The target was the uncharacterized protein TV0719 from Thermoplasma volcanium.

Target sequence: MVSFSYKGNLIEIIEGDITDVNCEAIVNAANPSLMGGGGVDGAIHLKGGKTIDLECAELRRTKWPKGLPPGEADITSGGKLKAKYVIHTVGPIYRGQEEDAETLYSSYYRSLEIAKIHGIKCIAFPAISTGIYGYPFEEASVIALKAVTDFLSNKEGYIIKFVLYGQARYQTFVSLASDFLMAYNP

Starting nanobody, numbered sequentially along its chain: QVQLVESGGGLVQAGGSLRLSCAASGSISSISVIGWYRQAPGKQRELVAAINPSGNTAYGDFVKGRFTISRGNAKNTVYLQMNSLSVEDTAVYYCAAFQILKFLSFKYYWGQGTQVTVSS

Co-folded model of the target and the binder:
């Protein structure tokens, strides 16, 4: 684990499984249906159990009848997870276009806004859109860092965790975070 | 376009010291961070040290105070002073420059690398 201080906030980088992380909320890399999938999404629905499934179905019935749009986020309880809450967000399917970056940025930023509205100060993120959605990992990582630092720029007391699967992604993210924070934080 | 040329690598005995240099040329005014990375055979490339235009520095955890990054007077040269070297420090050391291009994009420029070999 590597930690960076940023304007009275803590940014932590962890190699591991997001479902095991000690944080008030974890972010799910969801699809628009909110009804589960593979990867992080599958693990969260499996380990969180029926409560998450029912709450996602309720969101689909009431708030998001056409699905959760890419770049948006919403919240459920954590069910049987260690985290009290799950924030579900849909990242872009990567096409190599400028709006992909804007949509990915929005997935991170909207997730943080949802956390703020609920008084949540510890939020853990997976590497959104970098699996089957195809976002190149280094580009996605810089977008994540930008969204988080923008959100934190006038706030304090937050703990933001980035949870990376595998040593290669972990080390790449650590290097990018160091370079980004030094370049961006005068 | 930025070009980076490393020098100062070589063979050194454990406990010894080396000083690496990185000369930057080209469009260097746009560079946000310059630093050193290393890669040993079969391992992932990892951050050694970095420095920004304000003089702030960052170091990889394994450095533990043994290495110091600094800028030269001309500001286009970056040095890595490496002390108390051990066999585990044997690697190719790369100079790298990190540039933020616009709101959500970036670029790395890499040198060719210089070999550091620490013998027991």
């Amino acid at each position: 684990m590597v930690s960076f201080s940023y304007k009275g906030n803590l940014i932590e980088i962890i190699e591991g499984d997001i479902t095991d992380v000690n944080c008030e909320a974890i972010v799910n890399a969801a699809n628009p249906s909110l009804m589960g999938g593979g990867g992080v999404d599958g693990a969260i629905h499996l380990k969180g159990g029926k409560t998450i499934d029912l709450e996602c179905a309720e969101l689909r019935r009431t708030k998001w009848p056409k699905g959760l749009p890419p770049g948006e986020a919403d919240i459920t309880s954590g069910g049987k997870l260690k985290a009290k809450y799950v924030i579900h967000t849909v990242g872009p399917i990567y096409r190599g276009q400028e709006e992909d970056a804007e949509t990915l940025y929005s997935s991170y930023y909207r997730s943080l806004e949802i956390a703020k509205i609920h008084g949540i100060k510890c939020i853990a993120f997976p590497a959104i859109s970098t699996g089957i959605y195809g976002y190149p990992f280094e580009e996605a990582s810089v977008i994540a860092l930008k969204a988080v630092t923008d959100f934190l720029s006038n706030k304090e007391g937050y703990i933001i965790k980035f949870v990376l699967y595998g040593q290669a992604r972990y080390q790449t993210f650590v290097s990018l975070a160091s370079d980004f924070l030094m370049a961006y934080n005068p | 376009q930025v070009q980076l040329v490393e020098s100062g690598g070589g063979l050194v005995q454990a406990g010894g010291s080396l000083r690496l240099s990185c000369a930057a040329s080209g469009s260097i005014s746009s560079i946000s961070v310059i630093g050193w990375y290393r890669q040993a055979p079969g391992k992932q490339r990892e951050l050694v040290a970095a420095i920004n235009p304000s003089g702030n520095t960052a170091y990889g955890d394994f450095v533990k105070g043994r290495f110091t990054i600094s800028r030269g007077n001309a500001k286009n040269t970056v040095y890595l002073q490496m002390n108390s070297l051990s066999v585990e420090d044997t690697a190719v050391y790369y100079c790298a420059a990190f540039q933020i291009l616009k709101f959500l994009s970036f670029k790395y420029y890499w040198g060719q690398g210089t070999q550091v070999t620490v013998s027991s």

All structures and effects on binding reported here were predicted by computation, and none was measured in a laboratory.

## Step 1: N52->L

N52->L altered a CDR2 residue of the binder that lay against target M182 and hydrogen-bonded to its backbone. Introducing it was predicted to lower binding sharply. The variant could not be placed reliably on the target, perhaps because leucine lacks the amide needed for that bond.

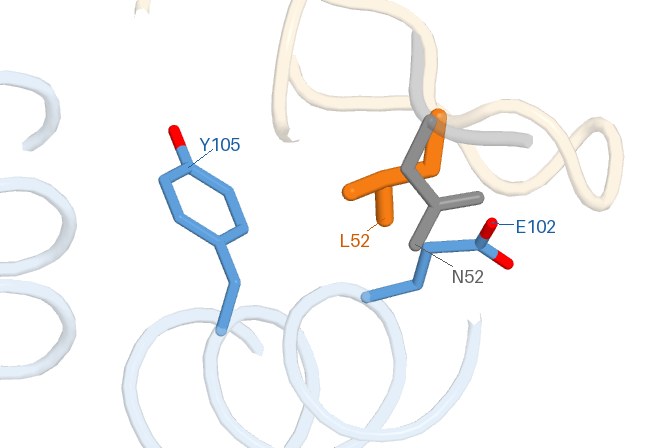
N52->L near target E102 and Y105, with the parent overlaid on the new pose (old side chain gray, new one orange, target residues blue). In every panel, a dashed line is a polar contact in that particular model; a bond that most other predictions lack is treated as absent in the text.

## Step 2: I100->L, K102->G and F106->Y

I100->L, K102->G and F106->Y were combined in CDR3. I100 had touched target A183, K102 had no lasting partner, and F106 had rested on target E138, E139, V142 and L176. Predicted binding stayed about level, and the parent was kept. L100 met target F180 and Y184, G102 grazed Y184, and Y106 hydrogen-bonded to target E138 while touching V142, L176 and F180. The framework gained contacts with target Q167 and Q171, but binder S32, V33 and F98 lost target A183, so gains and losses may have cancelled.

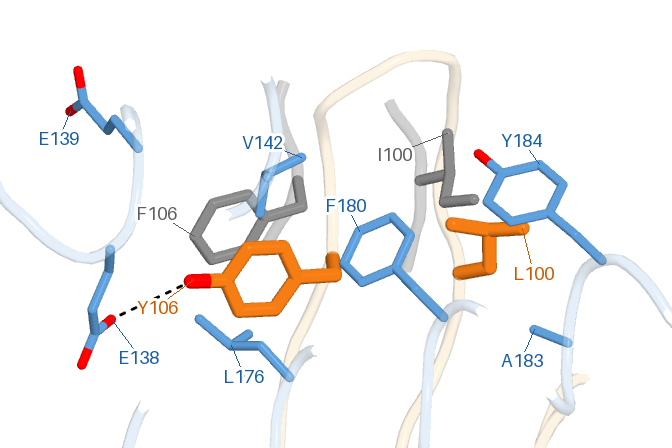
F106->Y and I100->L with target E138, L176, F180, A183 and Y184.

## Step 3: Y108->K

Y108->K replaced a CDR3 tyrosine that lay against target L176 and D179 and hydrogen-bonded to the latter. The result was a gain in computed binding, and the variant became the parent. K108 formed a salt bridge with target D179 and a hydrogen bond to target S175, to which binder Y37 now also bonded. Pairing the aspartate with a positive charge probably outweighed the packing lost at target F180 and E138.

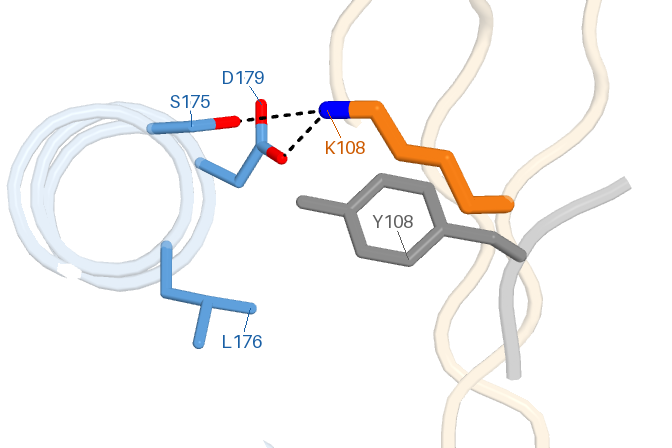
Y108->K with target S175, L176 and D179.

## Step 4: L104->F

L104->F enlarged a CDR3 leucine that sat against target V142 and K146. The mutation greatly lowered predicted binding. No dependable pose emerged, and the rigid ring may have been too bulky for this spot on the helix.

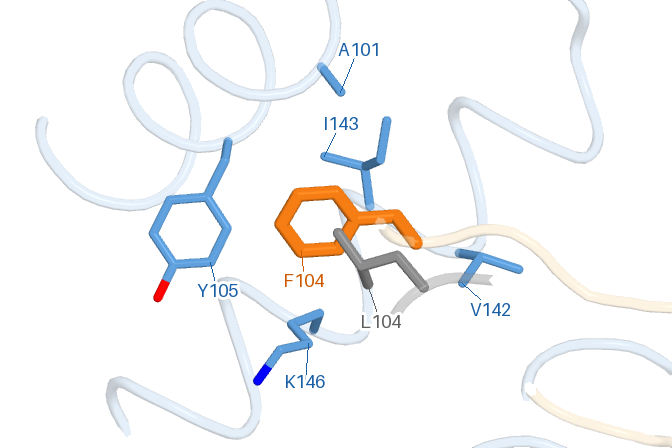
L104->F with target A101, Y105, V142, I143 and K146.

## Step 5: I51->Y

I51->Y changed a CDR2 residue that only brushed target M182. Modelled binding dropped, and the variant's placement was uncertain. So slight a contact did not explain the loss, although tyrosine might have disturbed the nanobody's own packing.

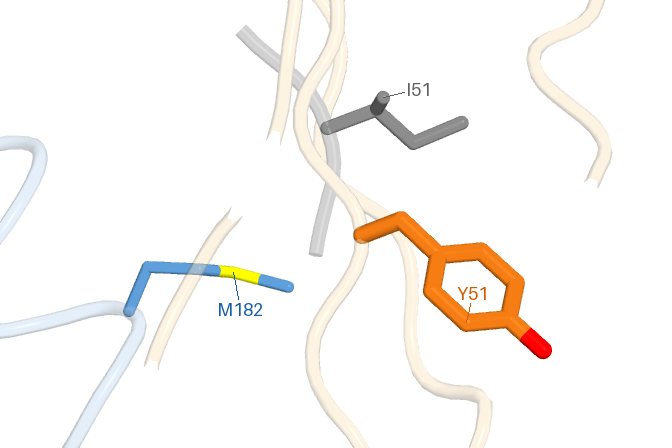
I51->Y beside target M182.

## Step 6: F106->V

F106->V removed the CDR3 ring that covered target V142 and L176. The outcome was a large loss of predicted binding relative to the parent. No trustworthy complex was obtained, and valine was plausibly too short to span the two helices bearing those residues.

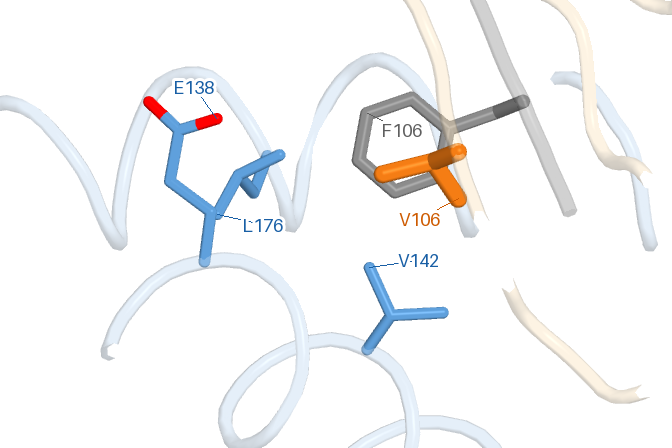
F106->V with target E138, V142 and L176.

## Step 7: F106->I

F106->I placed isoleucine at the same binder position, where phenylalanine met target V142 and L176. Introducing it also lowered computed binding steeply. The pose was again unreliable, suggesting that hydrophobicity alone could not replace the reach and flat face of a ring.

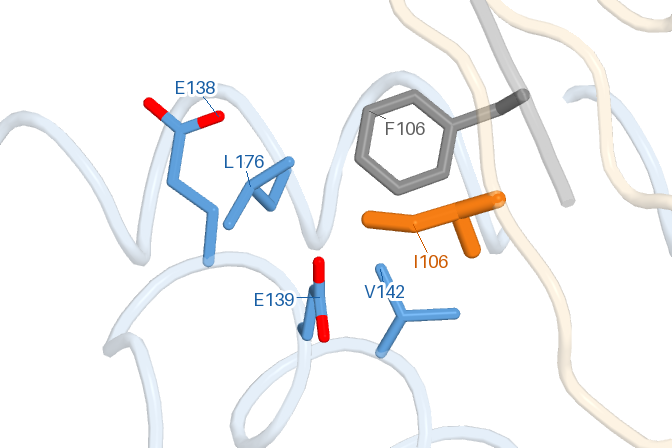
F106->I with target E138, E139, V142 and L176.

## Step 8: A50->L

A50->L extended a CDR2 side chain that had only skimmed target S178 and M182. Predicted binding stayed roughly level, so the mutation was not retained. L50 settled against both residues, and binder Y37, A58 and L104 gained contacts while V33, Q44 and I100 lost some. The site apparently had room for leucine, but filling it only redistributed the packing.

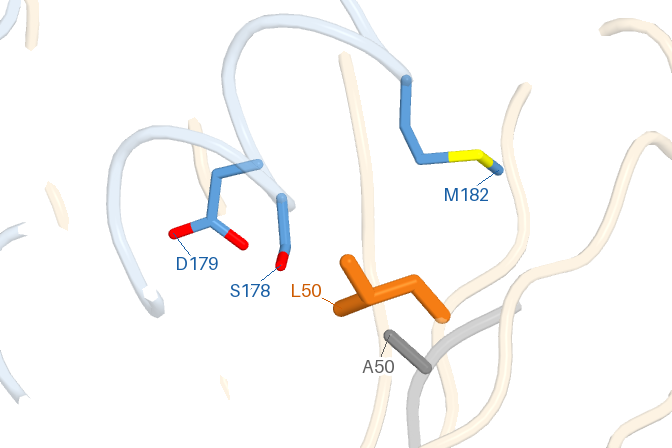
A50->L with target S178, D179 and M182.

## Step 9: I100->L, K102->S and K108->Y

This step joined I100->L and K102->S with the reversion K108->Y. I100 had touched target A183 and Y184, K102 had no stable contact, and K108 had bonded to target S175 and D179. The result was a heavy loss of modelled binding, without a credible pose. Removal of the salt bridge probably contributed, given step 3, but the mutations' effects could not be separated.

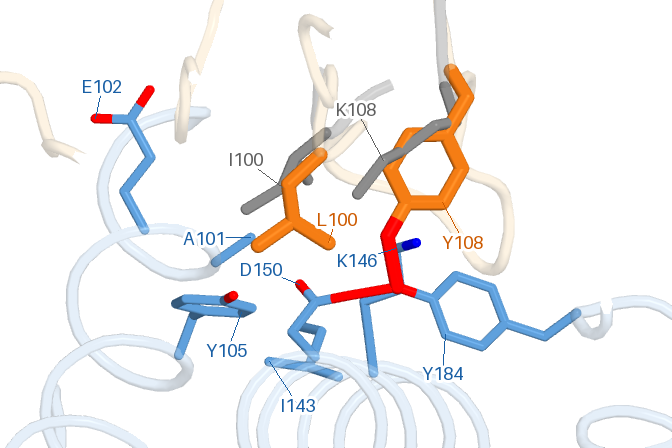
K108->Y and I100->L near target Y105, K146, D150 and Y184, with the parent overlaid on the new pose.

## Step 10: F98->R

F98->R put a charge in place of a CDR3 ring lying on target D179 and A183. It was predicted to lower binding severely, and the new contacts could not be established. Although arginine can pair with aspartate, this position seemed to need nonpolar packing, and binder K108 already supplied the countercharge.

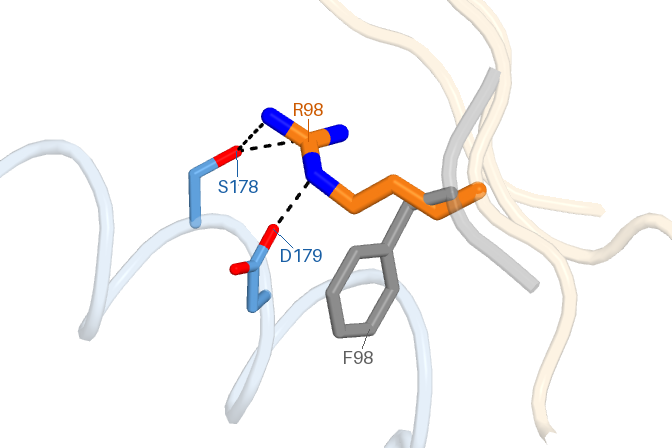
F98->R near target S178 and D179, with the parent overlaid on the new pose.

## Step 11: I100->L

I100->L was made alone, at the binder position adjoining target A183 and Y184. Predicted binding rose, and this variant became the parent. L100 touched the same residues, so the contacts did not account for the gain, though leucine's branch point, further from the backbone, may have allowed an easier fit.

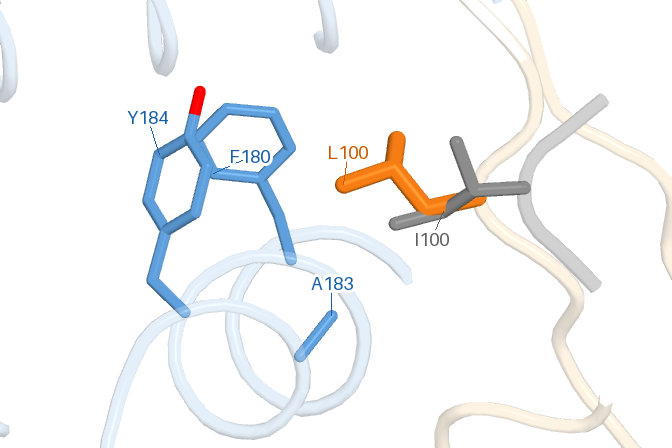
I100->L with target F180, A183 and Y184.

## Step 12: S54->W, A58->M and F98->R

S54->W and A58->M in CDR2 accompanied F98->R. S54 had grazed target P186, A58 had grazed target S178 and M182, and F98 had covered target D179 and A183. Computed binding showed a large loss against the parent, with no secure pose. F98->R, damaging alone in step 10, could have sufficed, leaving the other two mutations unresolved.

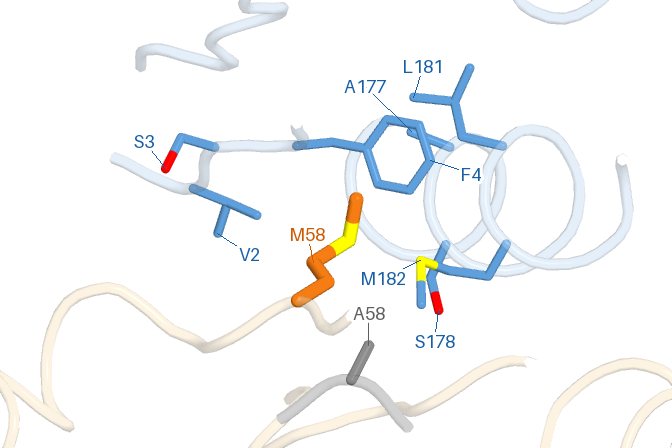
A58->M with target V2, F4, S178, L181 and M182.

## Step 13: V33->F

V33->F enlarged a CDR1 valine nestled against target D179, M182 and A183. Introducing it greatly reduced predicted binding. The complex could not be modelled with confidence, possibly because a ring in this close space held the helix away from the binder.

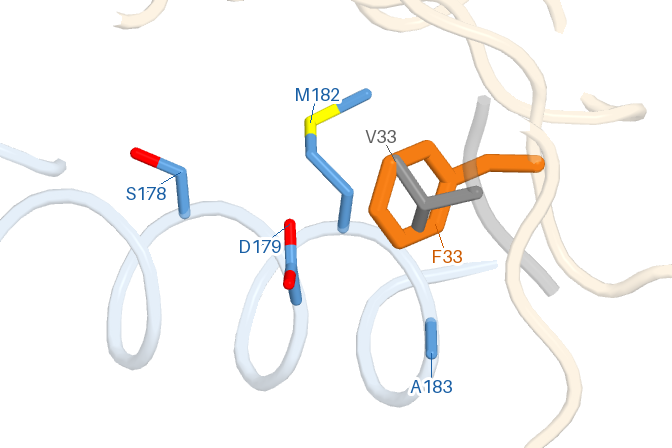
V33->F with target S178, D179, M182 and A183.

## Step 14: N52->F, N56->L and T57->W

N52->F, N56->L and T57->W made CDR2 more hydrophobic. N52 had bonded to the backbone of target M182, which binder N56 and T57 touched lightly, and N56 had also brushed target N185 and P186. Modelled binding dropped steeply, and the pose was uncertain. As in step 1, losing the N52 hydrogen bond was a plausible cause, though added bulk may also have mattered.

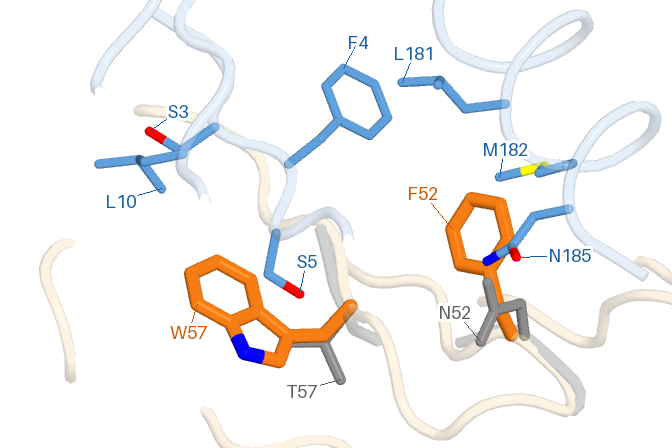
T57->W and N52->F near target F4, L181, M182 and N185, with the parent overlaid on the new pose.

## Step 15: F106->M

F106->M substituted a flexible chain for the binder ring, which in this parent touched target E138, V142 and L176. The result was a loss of predicted binding. M106 kept only target V142, and binder V33 lost target D179. New contacts from binder A58 and D61 to target F4 and M1 apparently did not compensate, again pointing to a preference for a ring.

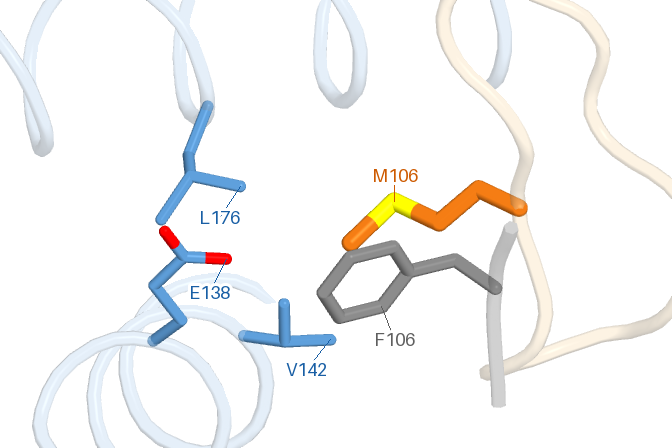
F106->M with target E138, V142 and L176.

## Step 16: K107->R

K107->R conserved the charge of a CDR3 residue with no persistent target contact. Introducing it probably lowered predicted binding, and the parent was kept. R107 likewise found no partner, and the only addition was binder D61 touching target V2, so the contacts offered no explanation.

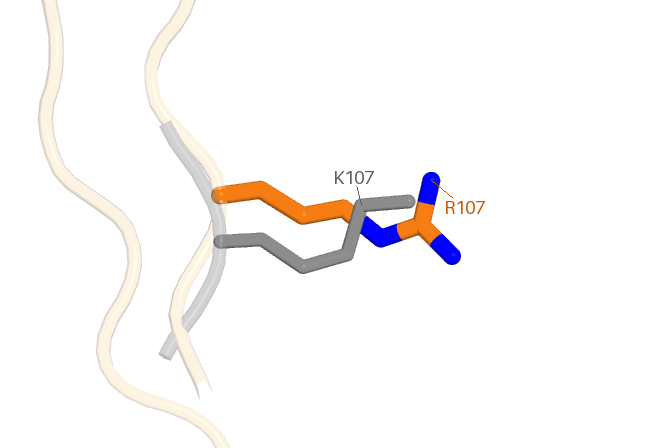
K107->R, with no target residue near enough to be drawn.

## Step 17: S32->D, S54->G and F106->Y

S32->D, S54->G and F106->Y changed one residue in each CDR. S32 had leaned on target A183, S54 had grazed target P186, and F106 had covered target E138, V142 and L176. Predicted binding rose greatly, and all three mutations were kept. Y106 hydrogen-bonded to target E138 and lay on L176 and F180, whereas D32 and G54 only skimmed target A183 and P186, respectively. Binder N52 now reached target P186, and binder N56 bonded to the backbone of target N185. The hydroxyl may have anchored the ring while glycine let CDR2 approach the target's C terminus. No mutation was isolated, however, and the combination containing F106->Y in step 2 had brought no gain.

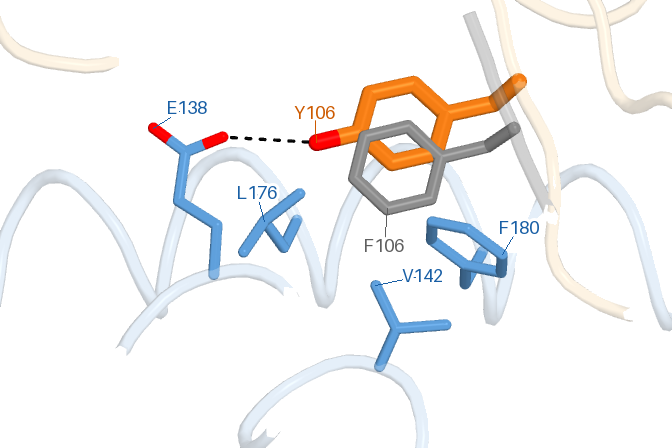
F106->Y with target E138, V142, L176 and F180.

## The resulting design

The best design came from step 17. It carried S32->D, S54->G, I100->L, F106->Y and Y108->K, and was predicted to bind far better than the starting nanobody, through a confidently modelled interface.

Final sequence: QVQLVESGGGLVQAGGSLRLSCAASGSISSIDVIGWYRQAPGKQRELVAAINPGGNTAYGDFVKGRFTISRGNAKNTVYLQMNSLSVEDTAVYYCAAFQLLKFLSYKKYWGQGTQVTVSS

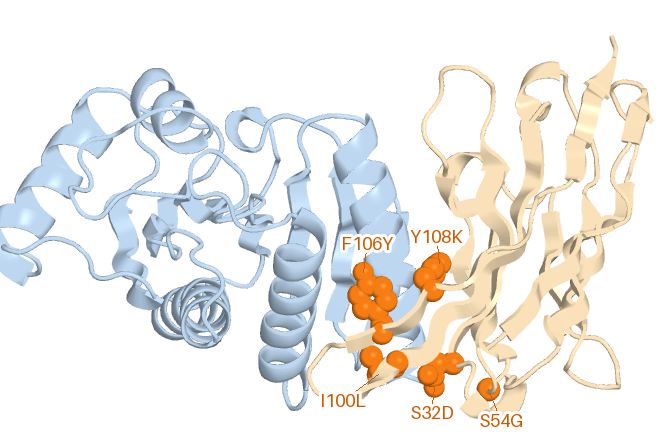
The final complex, with the target pale blue, the binder pale orange and side chains that differ from the start as orange spheres.

The predictions favored a binder that gripped the target's C-terminal helix and reached across to target E138, V142 and K146. In CDR3, they favored lysine at 108 opposite target D179, phenylalanine at 98 and leucine at 100 over target F180 and A183, and leucine at 104 against the neighbouring helix. Binder position 106 appeared to need an aromatic ring, with tyrosine also able to bond to target E138. Elsewhere in the binder, a compact V33 fitted against the C-terminal helix, Y37 bonded to target S175, and the amides of N52 and N56 engaged the backbone near the target's end.

The predictions disfavored aromatic replacements at binder positions 33, 51 and 104, hydrophobic residues at 52, arginine at 98, and valine, isoleucine or methionine at 106. Added bulk was tolerated at position 50 but brought no benefit, suggesting that matched charge, backbone hydrogen bonds and close shape fit mattered more to this target than side-chain size.